Mutations in a minibinder for a tail assembly chaperone protein

The target is Tail assembly chaperone protein, and its sequence is: MSALSAFLHPTVTTEEKEVIISKRFLGEDGKPVPFRIRSLTQEENSACNKAATRNIKVNGGYQEKTNQNEYISRIIVAATLEPDFASAEVCEHFGTKDPIQVPNKMLLAGEFAKLSAAILELSGFEQNLDDEAKN
The binder is a 90-residue minibinder whose starting sequence is: SAAARKAGRIAATPQLNPLKYIGKILKGFKDPKLKPIVNELEALLDEQEAAIERKEPGKRYRETFKRIFKVLKRFFPMLEKVEAEEAAAQ

Folding the sequences together gives this model.
């Protein structure tokens, strides 16, 4: 009874973190404003991957092809609490109705890489791969 | 998995490694101060890919991933420094 309860009621379900991605985003006090991010579950990660994956016809059959930029952009949108990339205000500012396009429009290449790396680390990505690799 | 079953006619593709994409982005920064860090990152990513292909024990994957994040934590402060120096030089 108590053993099952531990798996149903873990002490921590998700984690949040503030991270300074760039000095380009300043608050009214002139100081860099952090991005606020959260960890993703494996279900959320898998959904981002699936949504970015297409079946492409290749001689001899079909092949799954994942658009890497889209996959990572979907991870960023799902995991970033502030700024909220899905808000109407943010999307309108960047001239899109698709939140998935906002990270590419807002962020420089190094900033995009830094934010995605922070989310993957916070989500325990290396730990999940360890579990999947075991026999 | 359902994805593997749905892809019965589709050739199996390697498991997605989002860190490889991050590495691809970082390789685009050409400053000589960044090159040794990118080379170190690429070597670790290649090692991780090879270990996945050989189905190595999970402990090894985790140690290599930790080393990758440590390299990334060295890369981004250096990138900031390089960009600041370039801005000051214009």
Structures and effects alike are computed, not measured: each reported effect rests on how a structure prediction model scores the interface.

Does Ile25Gln + Tyr61Met impair binding of this binder to the target?

Yes, binding is predicted to be impaired. Ile25, in the binder's first helix, sits against target residues Ala109, Phe112 and Ala113, and Gln25 keeps none of that. Tyr61, in the third helix, has only a light touch on the target's Leu129 and Asp130, which Met61 loses. A polar side chain probably suits the greasy patch at 25 poorly, though the round doesn't separate the two mutations. The parent sequence stays as it was.

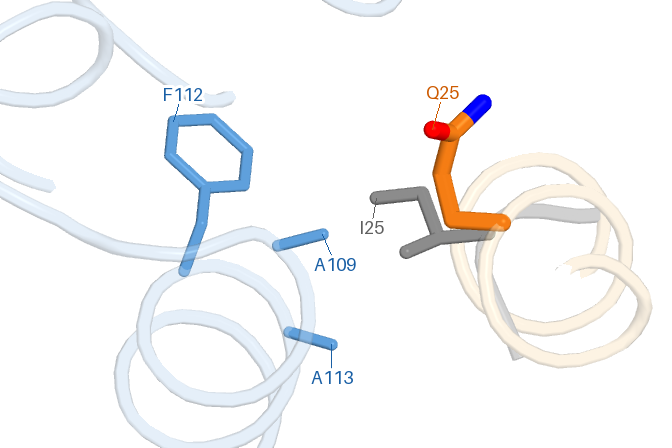
Ile25Gln, with the old side chain in gray, the new one in orange and target residues Ala109, Phe112 and Ala113 in blue. Only one of the repeated predictions is pictured each time, with dashes for its possible hydrogen bonds; some don't hold up in repeat predictions, and the text doesn't count them.

I was wondering whether you might tell me if the Leu16Val + Phe76Tyr change makes this binder a weaker binder of the target.

Yes, a much weaker binder, by prediction. Phe76, in the third helix, lies against the target's Ala113 and Lys114. Tyr76 stays on Lys114 and hydrogen-bonds to its backbone, but loses Ala113. Meanwhile Val16, in the first helix, gains contact with Asn49, Thr66 and Tyr71, where Leu16 had none. The added hydroxyl may sit badly in a nonpolar spot, but the pair was tested together. Neither mutation is kept.

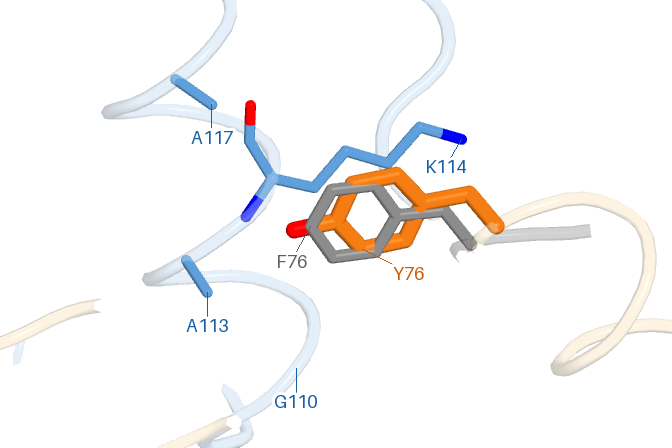
Phe76Tyr, with target residues Gly110, Ala113, Lys114 and Ala117.

In a hypothetical where the parent sequence acquires Ala11Met + Glu80Tyr, which direction would binding move?

Downward, most likely, and by a wide margin. Glu80, in the third helix, forms a salt bridge with the target's Lys23. Tyr80 gives that up for hydrogen bonds to Lys114 and to the backbone of Ile21. Position 11, near the start of the first helix, has no steady contact before or after. Losing the charge pairing is a plausible cause, though not an isolated one. The parent sequence is unchanged.

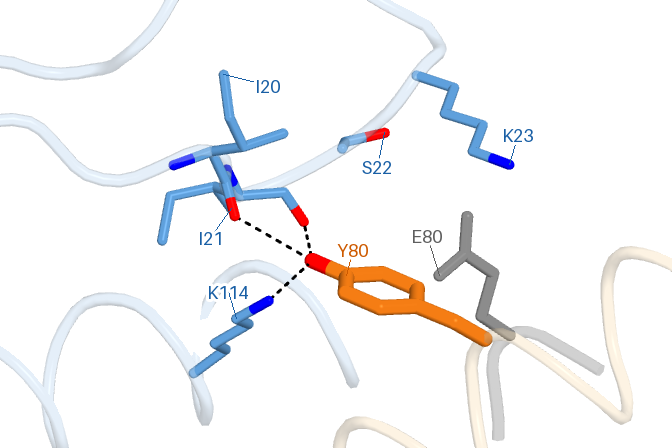
Glu80Tyr, with target residues Ile20, Ile21, Ser22, Lys23 and Lys114.

I would be grateful to learn whether the Ile22Phe variant is expected to keep, gain or lose binding to the target.

It is likely to keep it. Ile22, in the first helix, touches the target's Ser116 and Ala117; Phe22 holds both and adds Ala113. Elsewhere the trade is mixed: the binder's Tyr21 gains Ile72 but drops its hydrogen bond to Asn69. One nonpolar side chain replacing another may explain the small effect. With no predicted gain, Ile22 stays.

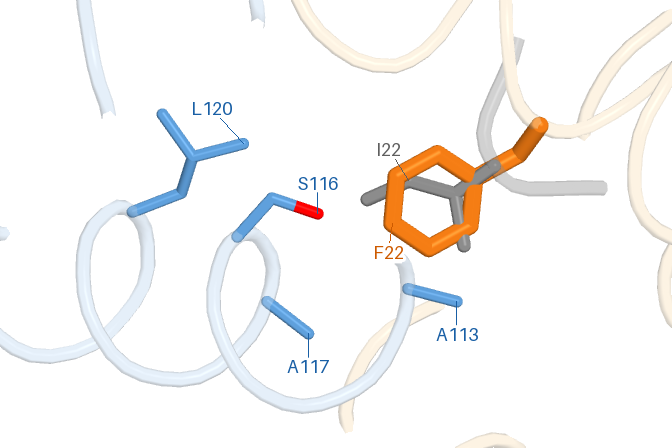
Ile22Phe, with target residues Ala113, Ser116, Ala117 and Leu120.

Would Gln15Leu leave the binder binding the target any differently from the parent sequence?

Yes, more strongly, according to the model. Gln15, in the first helix, has no steady contact with the target, whereas Leu15 settles against Leu120. The binder's Tyr21 also picks up Ile72, while its Leu26 lets go of Ala113. A nonpolar side chain beside a target leucine is a sensible match, and here a single mutation accounts for the change. Gln15Leu is carried forward into a new parent sequence.

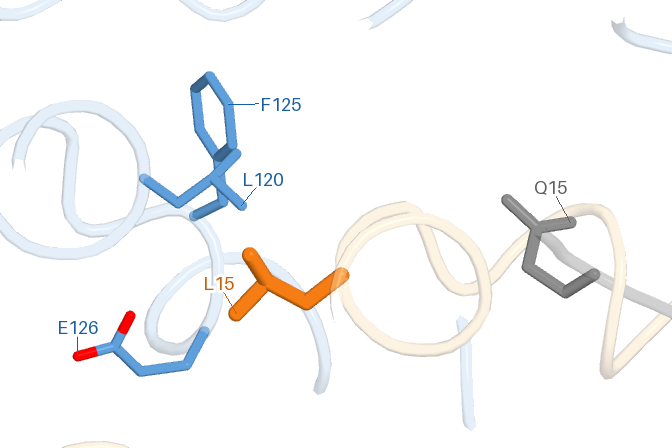
Gln15Leu, the old binder laid onto the new pose, with target residues Leu120, Phe125 and Glu126.

Does Phe29Pro + Tyr61Phe strengthen how the binder holds onto the target?

No, binding is predicted to get much weaker. Phe29 sits in the loop after the first helix and covers the target's Ala109 and Gly110; Pro29 reaches neither. Position 61 has no steady contact in either version. Ile22 and Leu26 gain Ala113, and Phe76 gains Ala117, without rescuing the prediction. Losing the aromatic ring at 29 is the likelier cause, though the mutations came as a pair. Both are dropped.

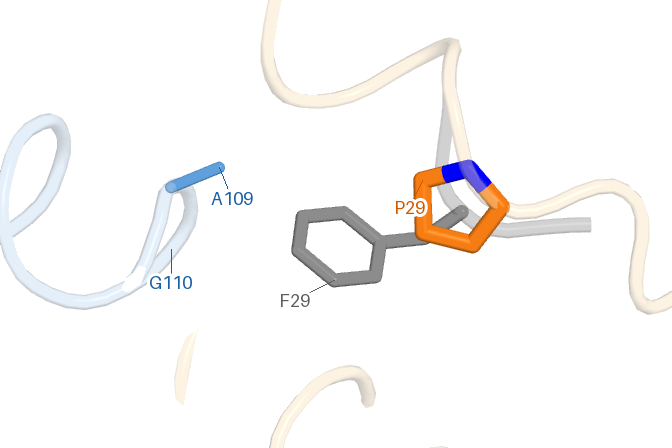
Phe29Pro, with target residues Ala109 and Gly110.

Does Ala12Met impair binding of this binder to the target?

No; binding is predicted to be left intact. Ala12 lies in the first helix without steady contact with the target, and the longer Met12 finds none either. The pose moves somewhat, but a side chain that meets nothing would be expected to change little. Ala12 remains in the parent sequence.

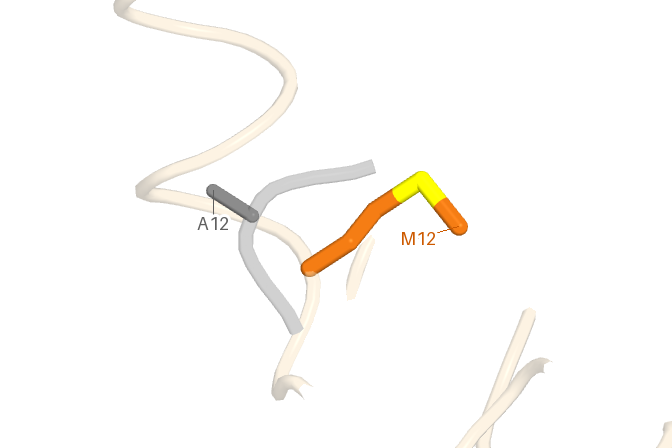
Ala12Met, the old binder laid onto the new pose, with no target residue close enough to be drawn.

I was wondering whether you might tell me if the Phe76Val change makes this binder a weaker binder of the target.

Yes, a far weaker binder, the model suggests. Phe76 touches the target's Ala113 and Lys114, and the smaller Val76 keeps only Lys114. The salt bridge from the binder's Glu80 to Lys23 disappears too, while Leu26 gains Ala113. Here position 76 changes alone, so the loss traces to it, probably because valine fills less space than phenylalanine. Phe76 stays.

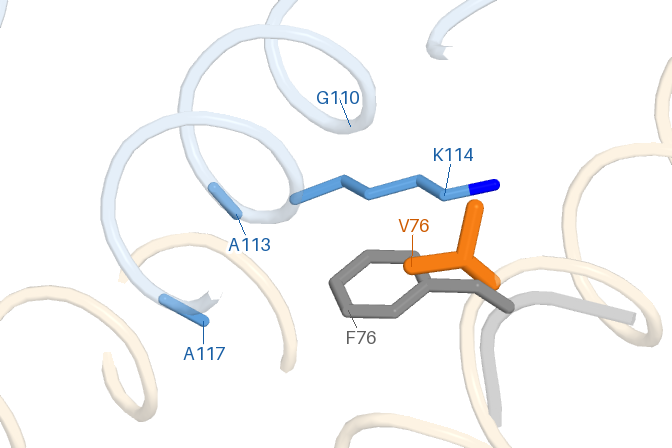
Phe76Val, with target residues Gly110, Ala113, Lys114 and Ala117.

In a hypothetical where the parent sequence acquires Phe69Arg, which direction would binding move?

Downward, most likely. Phe69, in the third helix, rests against the target's Leu120 and Glu121. Arg69 keeps Glu121, an oppositely charged neighbor, but loses Leu120. The attraction to glutamate apparently doesn't make up for a missing nonpolar contact. The parent sequence keeps Phe69.

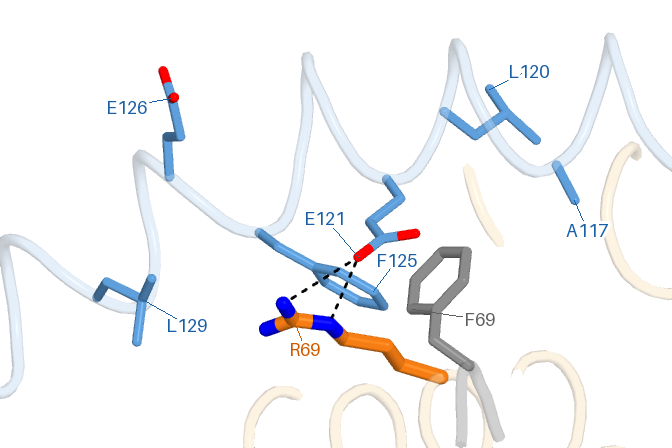
Phe69Arg, with target residues Ala117, Leu120, Glu121, Phe125, Glu126 and Leu129.

I would be grateful to learn whether the Arg62Lys + Glu80Leu variant is expected to keep, gain or lose binding to the target.

It is likely to lose binding. Arg62, in the third helix, has no steady contact in this parent sequence, yet Lys62 touches Glu126, Gln127, Leu129 and Asp130, with a salt bridge to Asp130 and a hydrogen bond to the backbone of Gln127. Leu80 still touches Lys23 but cannot form the salt bridge Glu80 made. That lost charge pairing may outweigh the gains, although the two effects aren't separated. Neither mutation is kept.

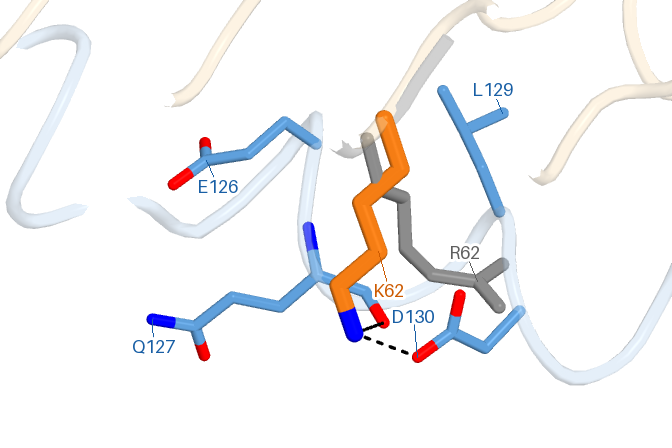
Arg62Lys, with target residues Glu126, Gln127, Leu129 and Asp130.

Would Ile25Tyr leave the binder binding the target any differently from the parent sequence?

Yes, more weakly, by prediction. Tyr25 keeps all three of Ile25's neighbors, Ala109, Phe112 and Ala113, and adds a hydrogen bond to the backbone of Ala109. Elsewhere, the binder's Pro18 loses Ile72 and its Pro14 gains Gln42. The contacts alone don't account for the drop; the larger, more polar side chain may simply fit less comfortably. Ile25 stays.

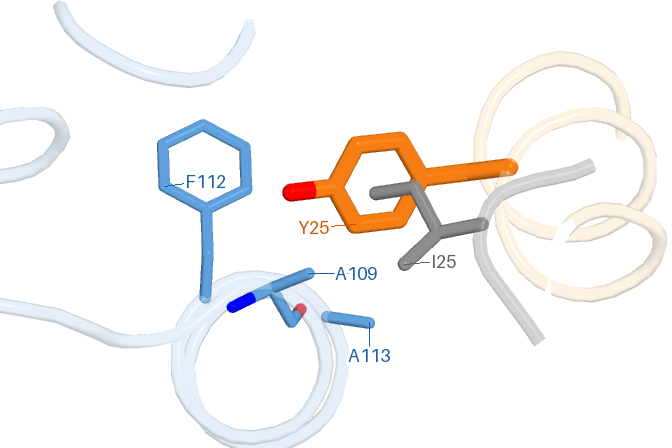
Ile25Tyr, with target residues Ala109, Phe112 and Ala113.

Does Ala12His strengthen how the binder holds onto the target?

No, binding is predicted to stay roughly where it was. Ala12 has no steady contact, and His12 manages only a faint one with the target's Asn128. So slight a contact would be expected to matter little. The parent sequence still has Ala12.

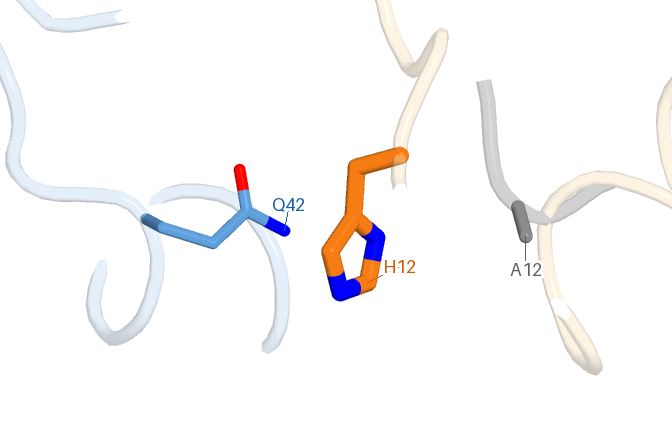
Ala12His, the old binder laid onto the new pose, with target residue Gln42.

Does Phe69Trp impair binding of this binder to the target?

No; binding is left intact, as far as the model can tell. Trp69 rests against Leu120 and Glu121, just as Phe69 does. Both side chains are aromatic and largely nonpolar, which probably explains why the swap is tolerated. Phe69 is retained.

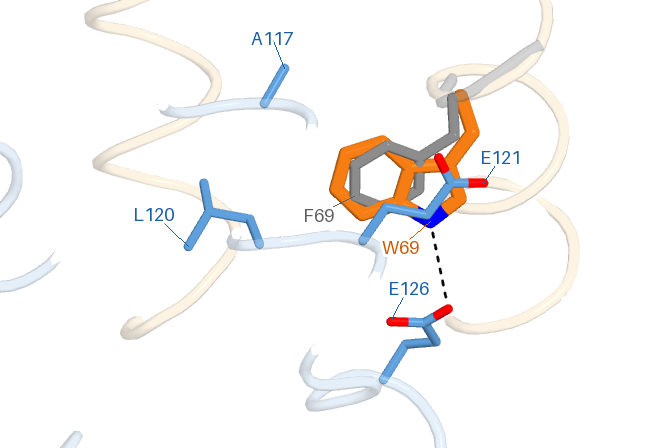
Phe69Trp, with target residues Ala117, Leu120, Glu121 and Glu126.

I was wondering whether you might tell me if the Lys59Arg change makes this binder a weaker binder of the target.

Not weaker, just equivalent, by prediction. Lys59, at the third helix, has no steady contact, while Arg59 reaches Asn135 near the target's end. The positive charge is the same in both, and the extra contact seems to add little. Lys59 stays.

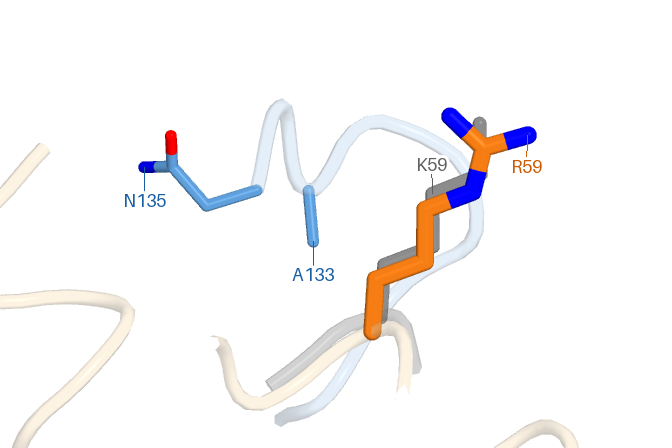
Lys59Arg, with target residues Ala133 and Asn135.

In a hypothetical where the parent sequence acquires Phe29Gln, which direction would binding move?

Downward, most likely. The loop residue Phe29 covers Ala109 and Gly110, and Gln29 loses both. New contacts appear elsewhere: Ala12 with Leu129, Leu26 with Ala113, and a hydrogen bond from the backbone of Gly58 to Asp131. They don't offset the predicted loss, which here belongs to position 29 alone. A polar chain is probably a poor stand-in for the ring. Phe29 remains.

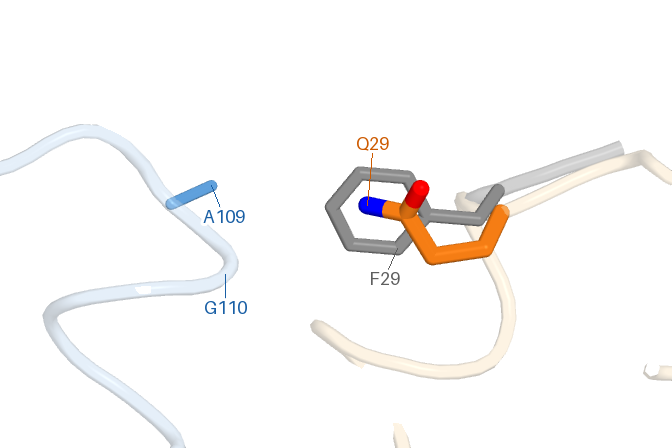
Phe29Gln, with target residues Ala109 and Gly110.

I would be grateful to learn whether the Leu72Phe variant is expected to keep, gain or lose binding to the target.

It is likely to keep it. Leu72, in the third helix, grazes the target's Ala117, and Phe72 makes fuller contact there. The binder's Ile22 also gains Ala113. Both side chains are nonpolar, so the site's character hardly changes, and the added contact brings no predicted benefit. Leu72 stays.

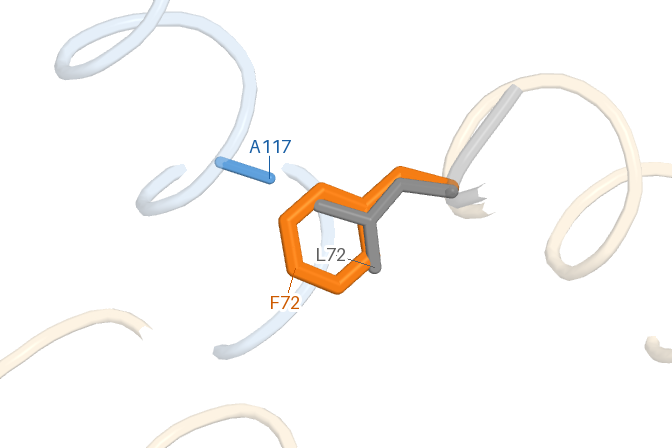
Leu72Phe, with target residue Ala117.

Would Ala11Arg + Pro14Gln leave the binder binding the target any differently from the parent sequence?

Yes, more strongly, the model predicts. Ala11 has no steady contact, whereas Arg11 hydrogen-bonds to the backbone of the target's Asn128. Pro14 lightly touches Asn45 and Tyr71; Gln14 lightly touches Asn49 and Tyr71. Ala12 also gains Leu129, Asn17 gains Gln68 and Arg62 gains Glu126. The new hydrogen bond may help, but the pair shares the credit. Both mutations join Leu15 in a new parent sequence.

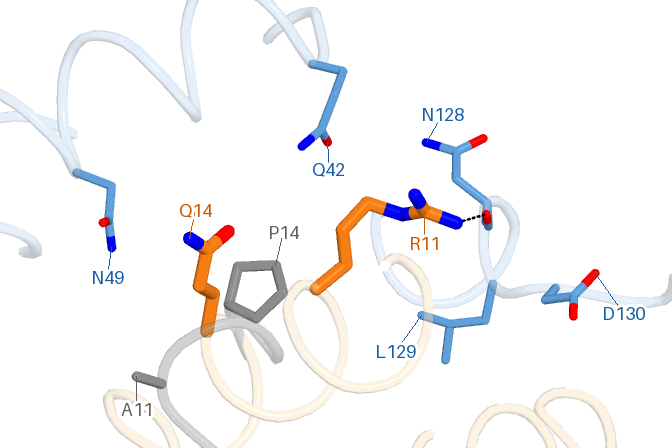
Ala11Arg and Pro14Gln, the old binder laid onto the new pose, with target residues Gln42, Asn49, Asn128, Leu129 and Asp130.

Does Gly58Glu + Arg62Tyr strengthen how the binder holds onto the target?

No, binding is predicted to stay roughly where it was. Gly58 only grazes Leu129 and Asp130, and Glu58 has no steady contact. Arg62 touches Glu126 and Gln127, while Tyr62 turns to Phe125 and Leu129. The binder's Phe65, Lys66 and Phe69 gain Phe125, but Arg11 loses its hydrogen bond, Ala12 loses Leu129 and Leu15 loses Glu126. Gains and losses may roughly cancel. Neither mutation is kept.

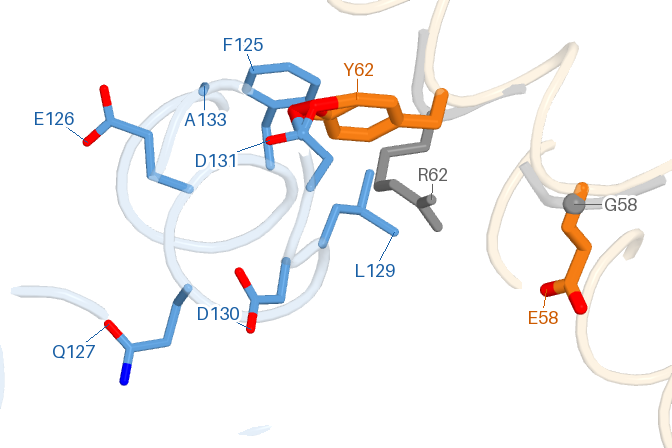
Arg62Tyr and Gly58Glu, with target residues Phe125, Glu126, Gln127, Leu129, Asp130, Asp131 and Ala133.

So which design comes out best? It is the one carrying Ala11Arg, Pro14Gln and Gln15Leu, predicted to bind better than the starting design.

Its sequence is: SAAARKAGRIRATQLLNPLKYIGKILKGFKDPKLKPIVNELEALLDEQEAAIERKEPGKRYRETFKRIFKVLKRFFPMLEKVEAEEAAAQ

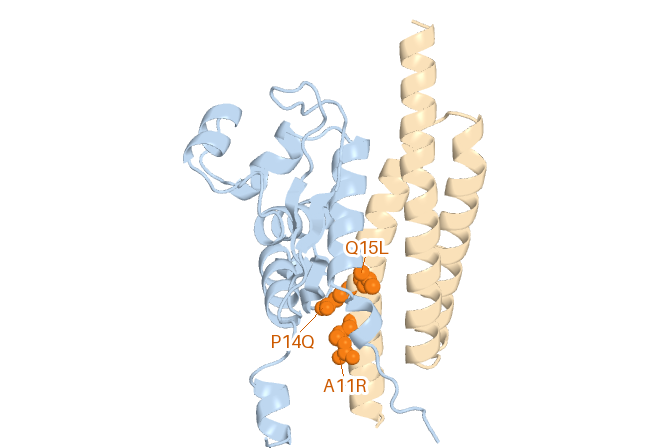
The whole final complex, with the target in pale blue, the binder in pale orange and the side chains that differ from the start as orange spheres.

What, then, does this target want from a binder? The predictions favor nonpolar side chains along the first helix and the loop after it. Ile25 suits the patch of Ala109, Phe112 and Ala113: Tyr25 does worse, as does Gln25 in a paired round. Phe29 should keep its ring over Ala109 and Gly110, since Gln29 does worse alone and Pro29 much worse beside a second mutation. Position 22 accepts Ile or Phe, and Leu15 is preferred to Gln15.

On the third helix, Phe76 looks hardest to replace: Val76 alone is far worse, and so is Tyr76 alongside Leu16Val. Position 69 wants an aromatic side chain, Phe or Trp, rather than Arg. Glu80 is best left to pair with Lys23, although both replacements, Tyr and Leu, were tried alongside other mutations. Arg11 and Gln14 are favored as a pair, their separate shares unknown.

Positions 12, 59 and 72 tolerate the changes tried, with little predicted benefit. What to avoid is trading a buried nonpolar contact for a polar or charged one, or counting new contacts as proof of better binding: several variants gain contacts and are still predicted to bind worse.